# Reshaping a minibinder against a protein E-like domain

A tryptophan on a beta strand, with tyrosines nearby, marked the binding site on the surface-adhesin protein E-like domain-containing protein from Nitrosomonadales. A 94-residue minibinder laid its fourth helix across this surface, flanked by helices 1 and 3 and a short tail. All structures and binding effects described here were computed, and none was measured.

Target sequence: MRKLLVTLILFVANSNAMAKWVEVDTSNRVGLTAYADTTTITKSDNKVEMWVLYDYKTIRTNARKPYMSIRGQWRYDCKEKKEQPIYEILLSENMGRGEVVGKTIYDESVKWLPVLPESVGMVYWRLACGK

Starting binder: DLDDLMEEFYDMVEDEDSDKDEIIDLPNKVLDEMGEELDEELKDGSEASKALKEFFEDMAEEMKEDAEGMSGKKMAQILQLFYTLVFLHDRPLD

The predicted pose of the binder on its target:
């Protein structure tokens, strides 16, 4: 019981540890798997926010610091079929675990971008928007 | 290679003594290398690959035109976004 409570506190303190990552695409050629966490979907009018994850098979580096995964928060326009980044976090371990290696907070002025056909982004948009 | 160029740029942005002219020139090199790596990954000629390449080219041209008005930190943010878009978030399905 106490180990479970400590685990829950650690998972709450590290929101990724409670994520339900659903695989949306795997590229063996690139060594990269894309995930979405549909439990993080929050809706306001035609806009939907959702967390995603990109997981590498091989180590990547950012300013000489190794990372293996990236968590991203995105906003989707379900009417106009567009997307906008909110937040990006580079993690030292797979599946969004480990230490934060880098962090980008996108300005609200970042333009809404078209969701491209036959792309991983289209899968994300469909999941986020229930289409 | 692209990872080395991006690391070099990120290091330059964090260095308070960085030459302003180098801060502008290196992002252009990063964009050129991104285009080359994208060409390697998108050789299948699909409509999705063509759409992504055209999208990247439009974004890169806008950034090159606006570069002299940007801080180094803003450029780093935009380069990271372009990388995420073309290689991760909007990559074509297999």

Each mutant carried several swaps and was compared with its parent, the best design up to that point. Swapped residues always belonged to the binder.

## Helix 3 and the tail

The first mutant changed glutamate 41 to valine, phenylalanine 55 to glutamine and aspartate 94 to alanine. Phe55, on helix 3, had rested against target Leu113, Pro114 and Leu116, while both acids grazed the region around target Arg29. The modelled interaction became much weaker. The binder shifted, and Gln55 kept only Leu113, suggesting that a small amide covered this hydrophobic loop poorly.

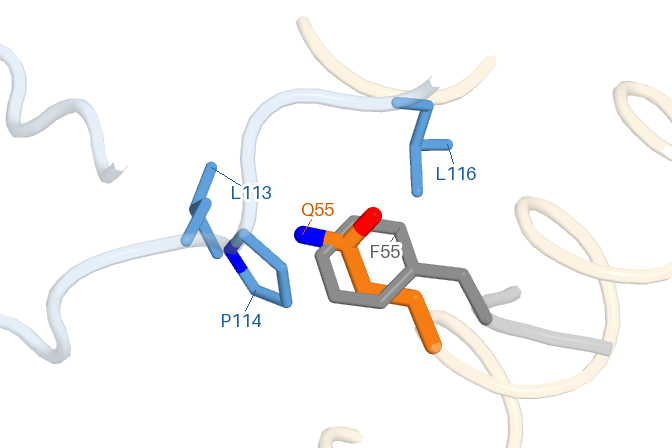
Phenylalanine 55 to glutamine beside target Leu113, Pro114 and Leu116, with the old side chain gray, the new one orange and target residues blue. In every panel, a dashed line is a polar contact in that particular model; a bond that most other predictions lack is treated as absent in the text.

Next came alanine 48 to methionine, leucine 93 to glutamine and aspartate 94 to valine. Ala48 had touched target Glu118, and Leu93, beside the loosely placed Asp94, had nestled against target Val120 and Val123. These swaps were predicted to impair binding severely. No reliable pose emerged, though making the tail's leucine polar was one plausible cause.

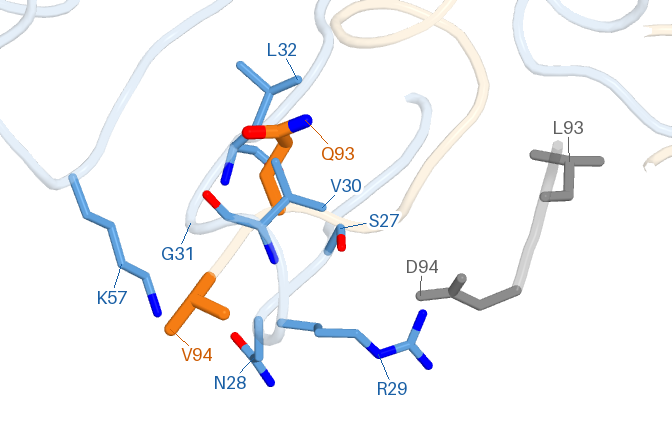
Leucine 93 to glutamine and aspartate 94 to valine, overlaid on the parent's pose near target Ser27, Arg29 and Val30.

Tyrosine 10 to methionine, phenylalanine 55 to isoleucine and lysine 74 to tyrosine replaced residues that had met target Asn62, the Leu113 loop and, faintly, Asp107. Predicted binding fell sharply. Tyr74 reached target Val110, but Met10 lost steady contact and Ile55 no longer touched Leu113, perhaps for lack of reach.

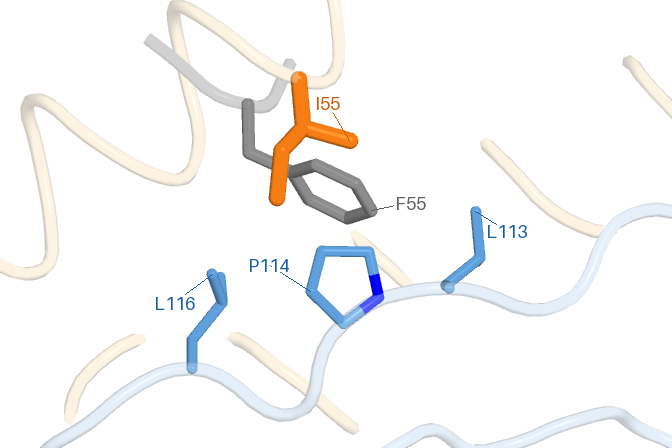
Phenylalanine 55 to isoleucine, with target Leu113, Pro114 and Leu116.

Another mutant combined tyrosine 10 to asparagine, alanine 51 to isoleucine, histidine 89 to phenylalanine and leucine 93 to asparagine. Ala51 had brushed target Leu116, whereas His89, on helix 4, had leaned on the site's tryptophan, Trp74, and hydrogen-bonded to target Tyr54, Tyr76 and Glu83. The computed interaction was far weaker. In a shifted pose, Phe89 lay against Leu116 instead, probably because a phenyl ring could not supply histidine's hydrogen bonds.

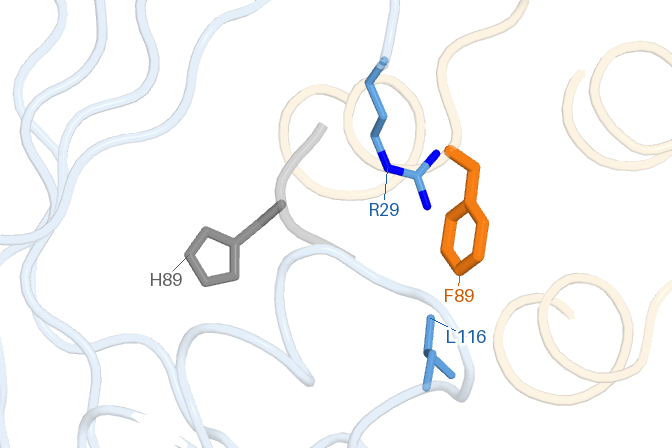
Histidine 89 to phenylalanine near target Arg29 and Leu116, with the parent overlaid on the new pose.

Tyrosine 10 to phenylalanine and aspartate 11 to proline accompanied alanine 51 to isoleucine and tyrosine 83 to phenylalanine. Tyr83 had hydrogen-bonded to target Arg60, and Asp11 had skimmed target Arg64. A large loss of binding was predicted. Although Ile51 touched target Pro114, Leu116 and Pro117, Phe83 lacked the hydroxyl that had held Arg60, and proline may have strained helix 1.

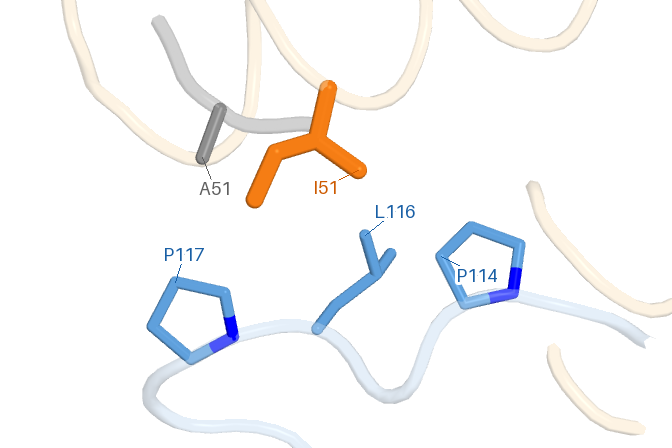
Alanine 51 to isoleucine beside target Pro114, Leu116 and Pro117, with the parent overlaid on the new pose.

## Helix 4 and the target's strands

The following mutant changed glutamate 7 to tryptophan, glutamine 77 to leucine, leucine 88 to aspartate and arginine 91 to histidine. Glu7 had made only glancing contacts, but Gln77 had bonded to the backbone of target Ile105, Leu88 had sat among target Leu32, Tyr54 and Tyr56, and Arg91 had paired with target Asp25. The modelled interaction weakened greatly, leaving no dependable pose. Burying a charge at position 88 was a likely cost.

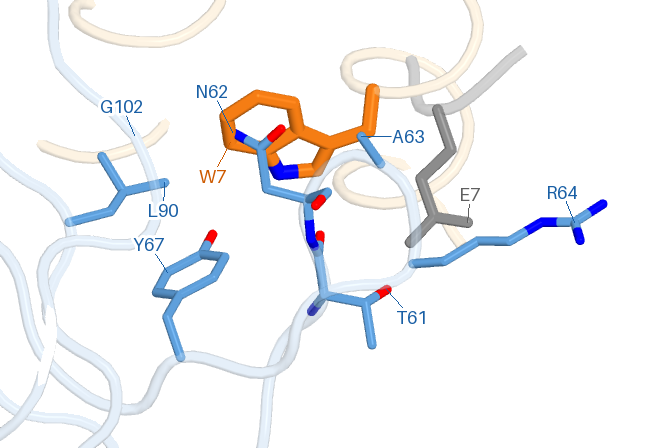
Glutamate 7 to tryptophan, overlaid on the parent's pose near target Thr61, Asn62 and Arg64.

Glutamine 77 to tyrosine and leucine 81 to tryptophan came with arginine 91 to methionine and leucine 93 to glycine. The first two had shared target Tyr106, while the tail pair made backbone hydrogen bonds to target Val120 and Glu118. This set was predicted to impair binding heavily. The binder's placement became uncertain, possibly because large rings crowded helix 4 while glycine loosened the tail.

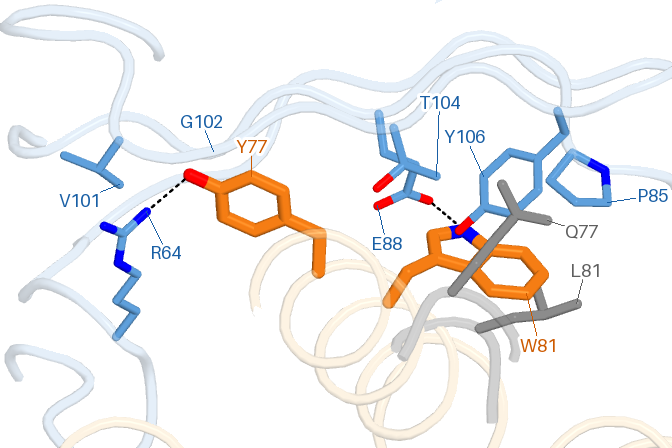
Leucine 81 to tryptophan and glutamine 77 to tyrosine, with target Pro85, Thr104 and Tyr106.

Tyrosine 10 to threonine, threonine 84 to tyrosine, leucine 88 to tyrosine and leucine 93 to serine followed. Thr84 and Leu88 had both pressed on target Tyr54, and Thr84 had hydrogen-bonded to target Glu88. Computed binding was much poorer, with no trustworthy pose. Two tyrosines may have been too bulky for this close-fitting face.

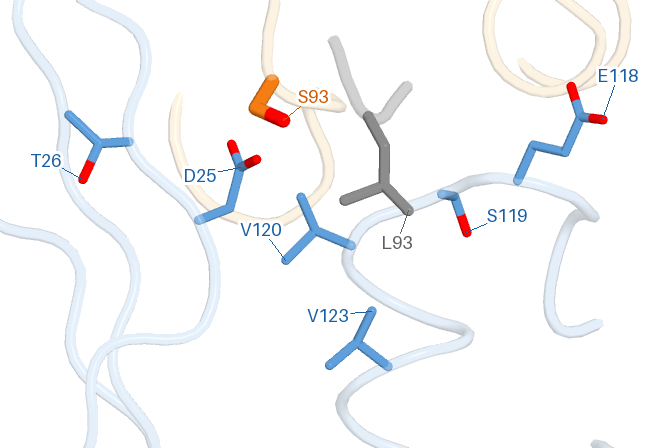
Leucine 93 to serine, overlaid on the parent's pose by target Asp25, Val120 and Val123.

A further mutant carried glutamate 41 to glutamine, leucine 52 to alanine and lysine 74 to arginine. Of the three, only Leu52 had made a firm contact, with target Leu116. The predicted interaction got far weaker, and the binder could not be placed reliably. Trimming Leu52 may have removed support for helix 3.

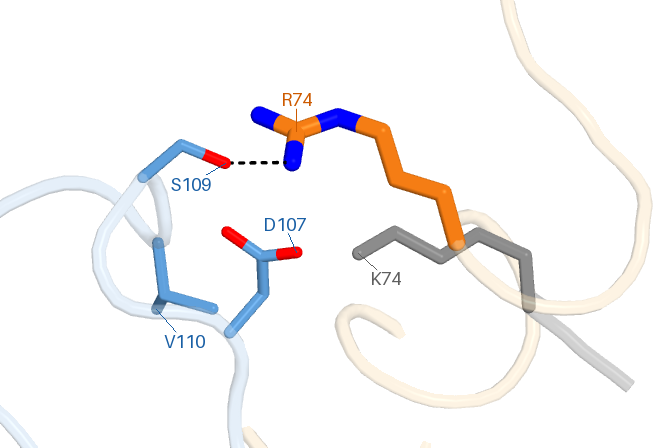
Lysine 74 to arginine, with target Asp107, Ser109 and Val110.

Lysine 74 to asparagine, leucine 88 to glutamate and arginine 91 to tryptophan altered a faint contact with target Asp107, the packing around target Leu32 and the salt bridge to target Asp25. Binding was predicted to suffer greatly. No convincing pose remained, consistent with a hydrophobic patch ill suited to an acid.

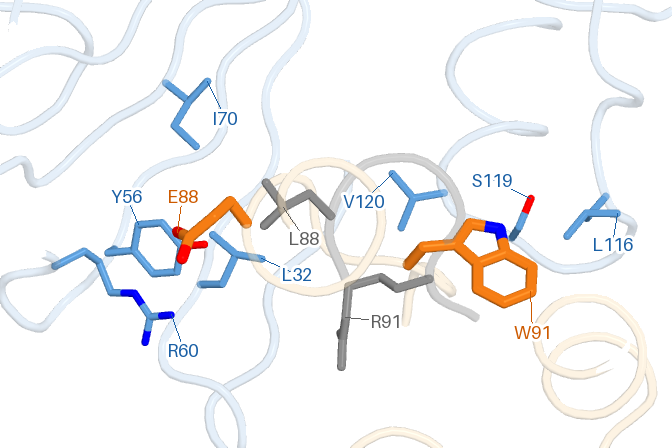
Leucine 88 to glutamate and arginine 91 to tryptophan, overlaid on the parent's pose near target Leu32, Tyr56 and Val120.

## The polar rim

The next swaps were glutamate 7 to asparagine, aspartate 11 to glutamate, glutamine 80 to arginine and aspartate 94 to serine. Gln80 had hydrogen-bonded to target Glu88, while the three acids had scarcely reached the target. The modelled interaction got stronger, and this mutant became the parent.

Asn7 hydrogen-bonded to target Thr61 and the Ala63 backbone, and the longer Glu11 formed a salt bridge with target Arg64. Arg80 paired with target Glu88 and bonded to Asn62, while Ser94 bonded to target Asp25 and the Thr26 backbone. Better matching of charge and reach probably helped, although no swap was tested alone.

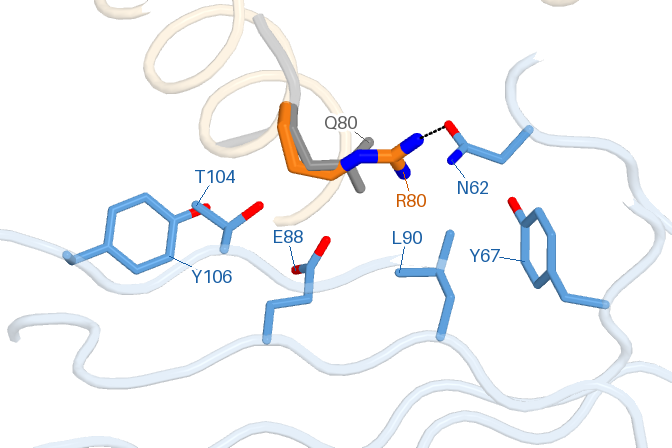
Glutamine 80 to arginine, with target Asn62, Tyr67 and Glu88.

## The aromatic pocket and the adjoining tail

The new parent received glutamate 62 to aspartate, leucine 85 to phenylalanine, leucine 88 to asparagine and aspartate 90 to asparagine. In that order, the old residues had paired with target Lys111, covered Trp74, touched Leu32 and Tyr54, and sat near the like-charged Glu83. Predicted binding dropped steeply. Both asparagines gained hydrogen bonds, but Asp62 lost the salt bridge and Phe85 left Trp74, losses that may have outweighed the gains.

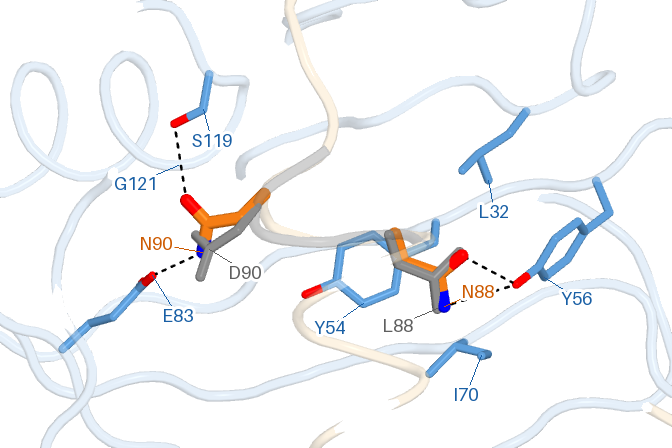
Leucine 88 to asparagine and aspartate 90 to asparagine, with target Tyr56, Glu83 and Ser119.

Aspartate 90 to alanine, arginine 91 to methionine and leucine 93 to valine were tried together. Asp90 and Arg91 had lain near like charges, target Glu83 and Arg29, while Leu93 filled its niche by target Val123. The computed interaction became weaker. Val93 kept its backbone bond but lost packing against target Asp25, Glu118 and Val123, suggesting that valine was too short.

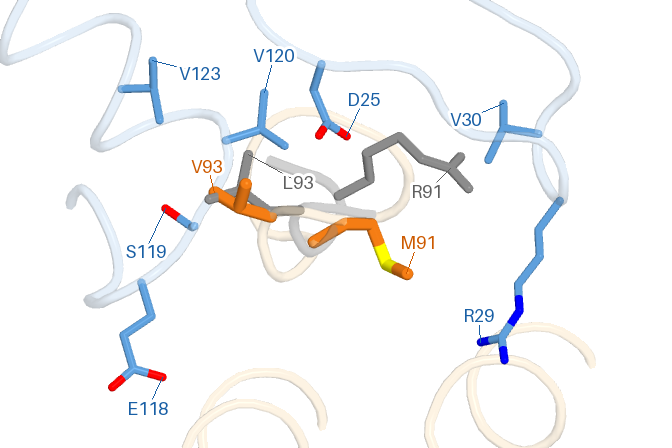
Leucine 93 to valine and arginine 91 to methionine, with target Arg29, Val120 and Val123.

Arginine 80 to isoleucine, leucine 88 to isoleucine and leucine 93 to methionine replaced partners of target Glu88, Tyr54 and Val123, respectively. The combination was predicted to impair binding drastically. Without a credible pose the cause stayed unclear, though isoleucine could not have preserved Arg80's salt bridge.

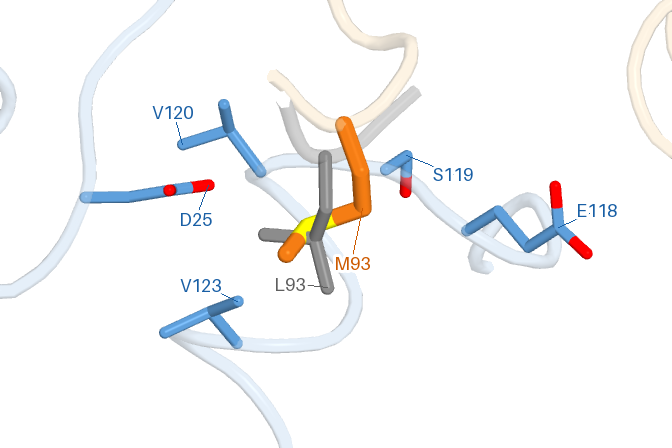
Leucine 93 to methionine, with target Asp25, Val120 and Val123.

Then came leucine 52 to tyrosine, threonine 84 to glycine, histidine 89 to tyrosine and aspartate 90 to serine. Leu52 had touched target Leu116, Thr84 had bonded to target Glu88, and His89 had occupied the aromatic pocket. The modelled interaction was much weaker. The binder moved, Gly84 made no lasting contact, and Tyr89 lacked histidine's side-chain hydrogen bonds, perhaps being too large for the pocket.

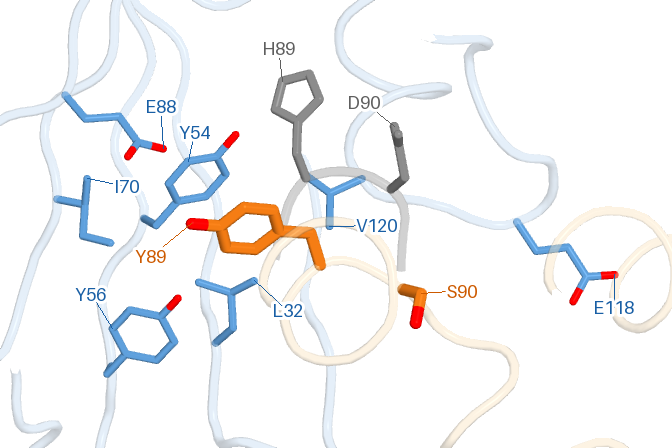
Histidine 89 to tyrosine and aspartate 90 to serine, with target Leu32, Tyr54 and Val120.

Histidine 89 to tyrosine recurred with proline 92 to asparagine and serine 94 to valine. Pro92 had grazed target Glu118 and Ser119, and Ser94 had held target Asp25 and Thr26. Computed binding deteriorated badly, with no reliable pose. Disrupted hydrogen bonding in both pocket and tail was a plausible explanation.

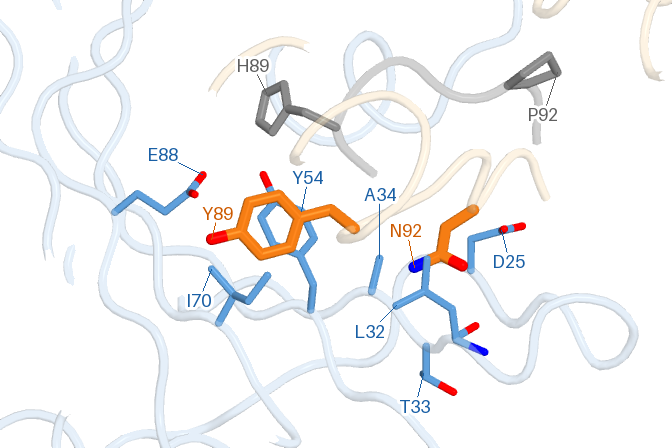
Histidine 89 to tyrosine and proline 92 to asparagine, overlaid on the parent's pose near target Asp25, Leu32 and Tyr54.

## The target loop around Leu113

Asparagine 7 to glutamine, leucine 81 to phenylalanine, leucine 85 to isoleucine and proline 92 to leucine made up another mutant. Asn7 had bonded to target Thr61, Leu81 had met target Pro85 and Tyr106, and Leu85 had spanned target Trp74 and Leu113. The predicted interaction weakened markedly. Ile85 kept its partners and Phe81 added target Val110 and Leu113, but the pose shifted and Gln7 lost contact. The larger ring may have displaced the binder.

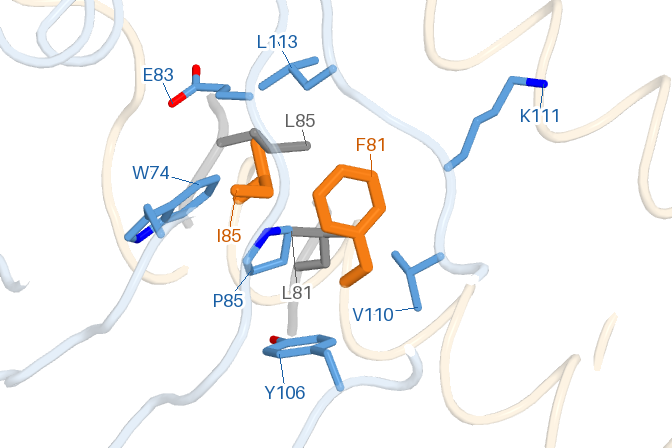
Leucine 81 to phenylalanine and leucine 85 to isoleucine, with target Trp74, Tyr106 and Leu113.

Proline 27 to methionine joined phenylalanine 55 to arginine and arginine 91 to methionine. Pro27, on helix 2, had lacked steady target contact, Phe55 had covered the Leu113 loop, and Arg91 had sat near target Arg29. These swaps were predicted to improve binding, and all were kept.

Arg55 still lay against target Leu113 and Leu116, while adding a salt bridge to Glu83 and a hydrogen bond to the Pro114 backbone. Its long stem and charged tip apparently offered what glutamine and isoleucine had not. Met91 retained the backbone bond to target Val120 without the like charge, though it had also appeared in two mutants with weaker predicted binding. No contact explained any effect of Met27.

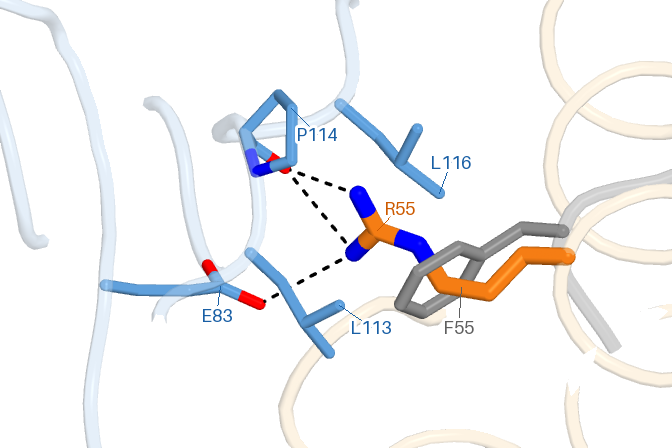
Phenylalanine 55 to arginine, with target Glu83, Leu113, Pro114 and Leu116.

## The whole interface

That mutant was the best design overall, with a confidently predicted interface. It differed from the start by carrying Asn7, Glu11, Met27, Arg55, Arg80, Met91 and Ser94.

Final binder: DLDDLMNEFYEMVEDEDSDKDEIIDLMNKVLDEMGEELDEELKDGSEASKALKERFEDMAEEMKEDAEGMSGKKMAQILRLFYTLVFLHDMPLS

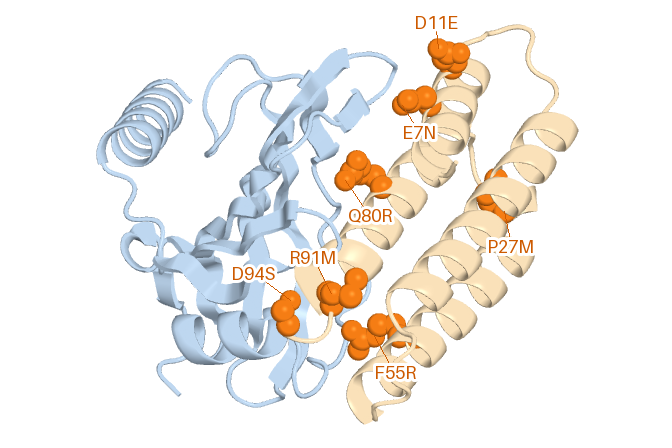
The final complex, with the target pale blue, the binder pale orange and side chains that differ from the start as orange spheres.

The predictions favored keeping the binder's core contacts: His89 hydrogen-bonding in the aromatic pocket, leucines at 52, 81, 85, 88 and 93 covering hydrophobic patches, and Gln77, Tyr83 and Thr84 supplying polar bonds. Around them, they favored arginines at 55 and 80 facing target glutamates, glutamate at 11 facing a target arginine, and small hydrogen-bonding side chains at 7 and 94. Position 91 kept its backbone bond without needing a charge.

Because swaps came in groups, each preference remained an inference. Within that limit, the predictions argued against replacing His89 with a larger ring, putting an acid at 88, adding bulk along the contact face of helix 4, or making Leu93 shorter or polar.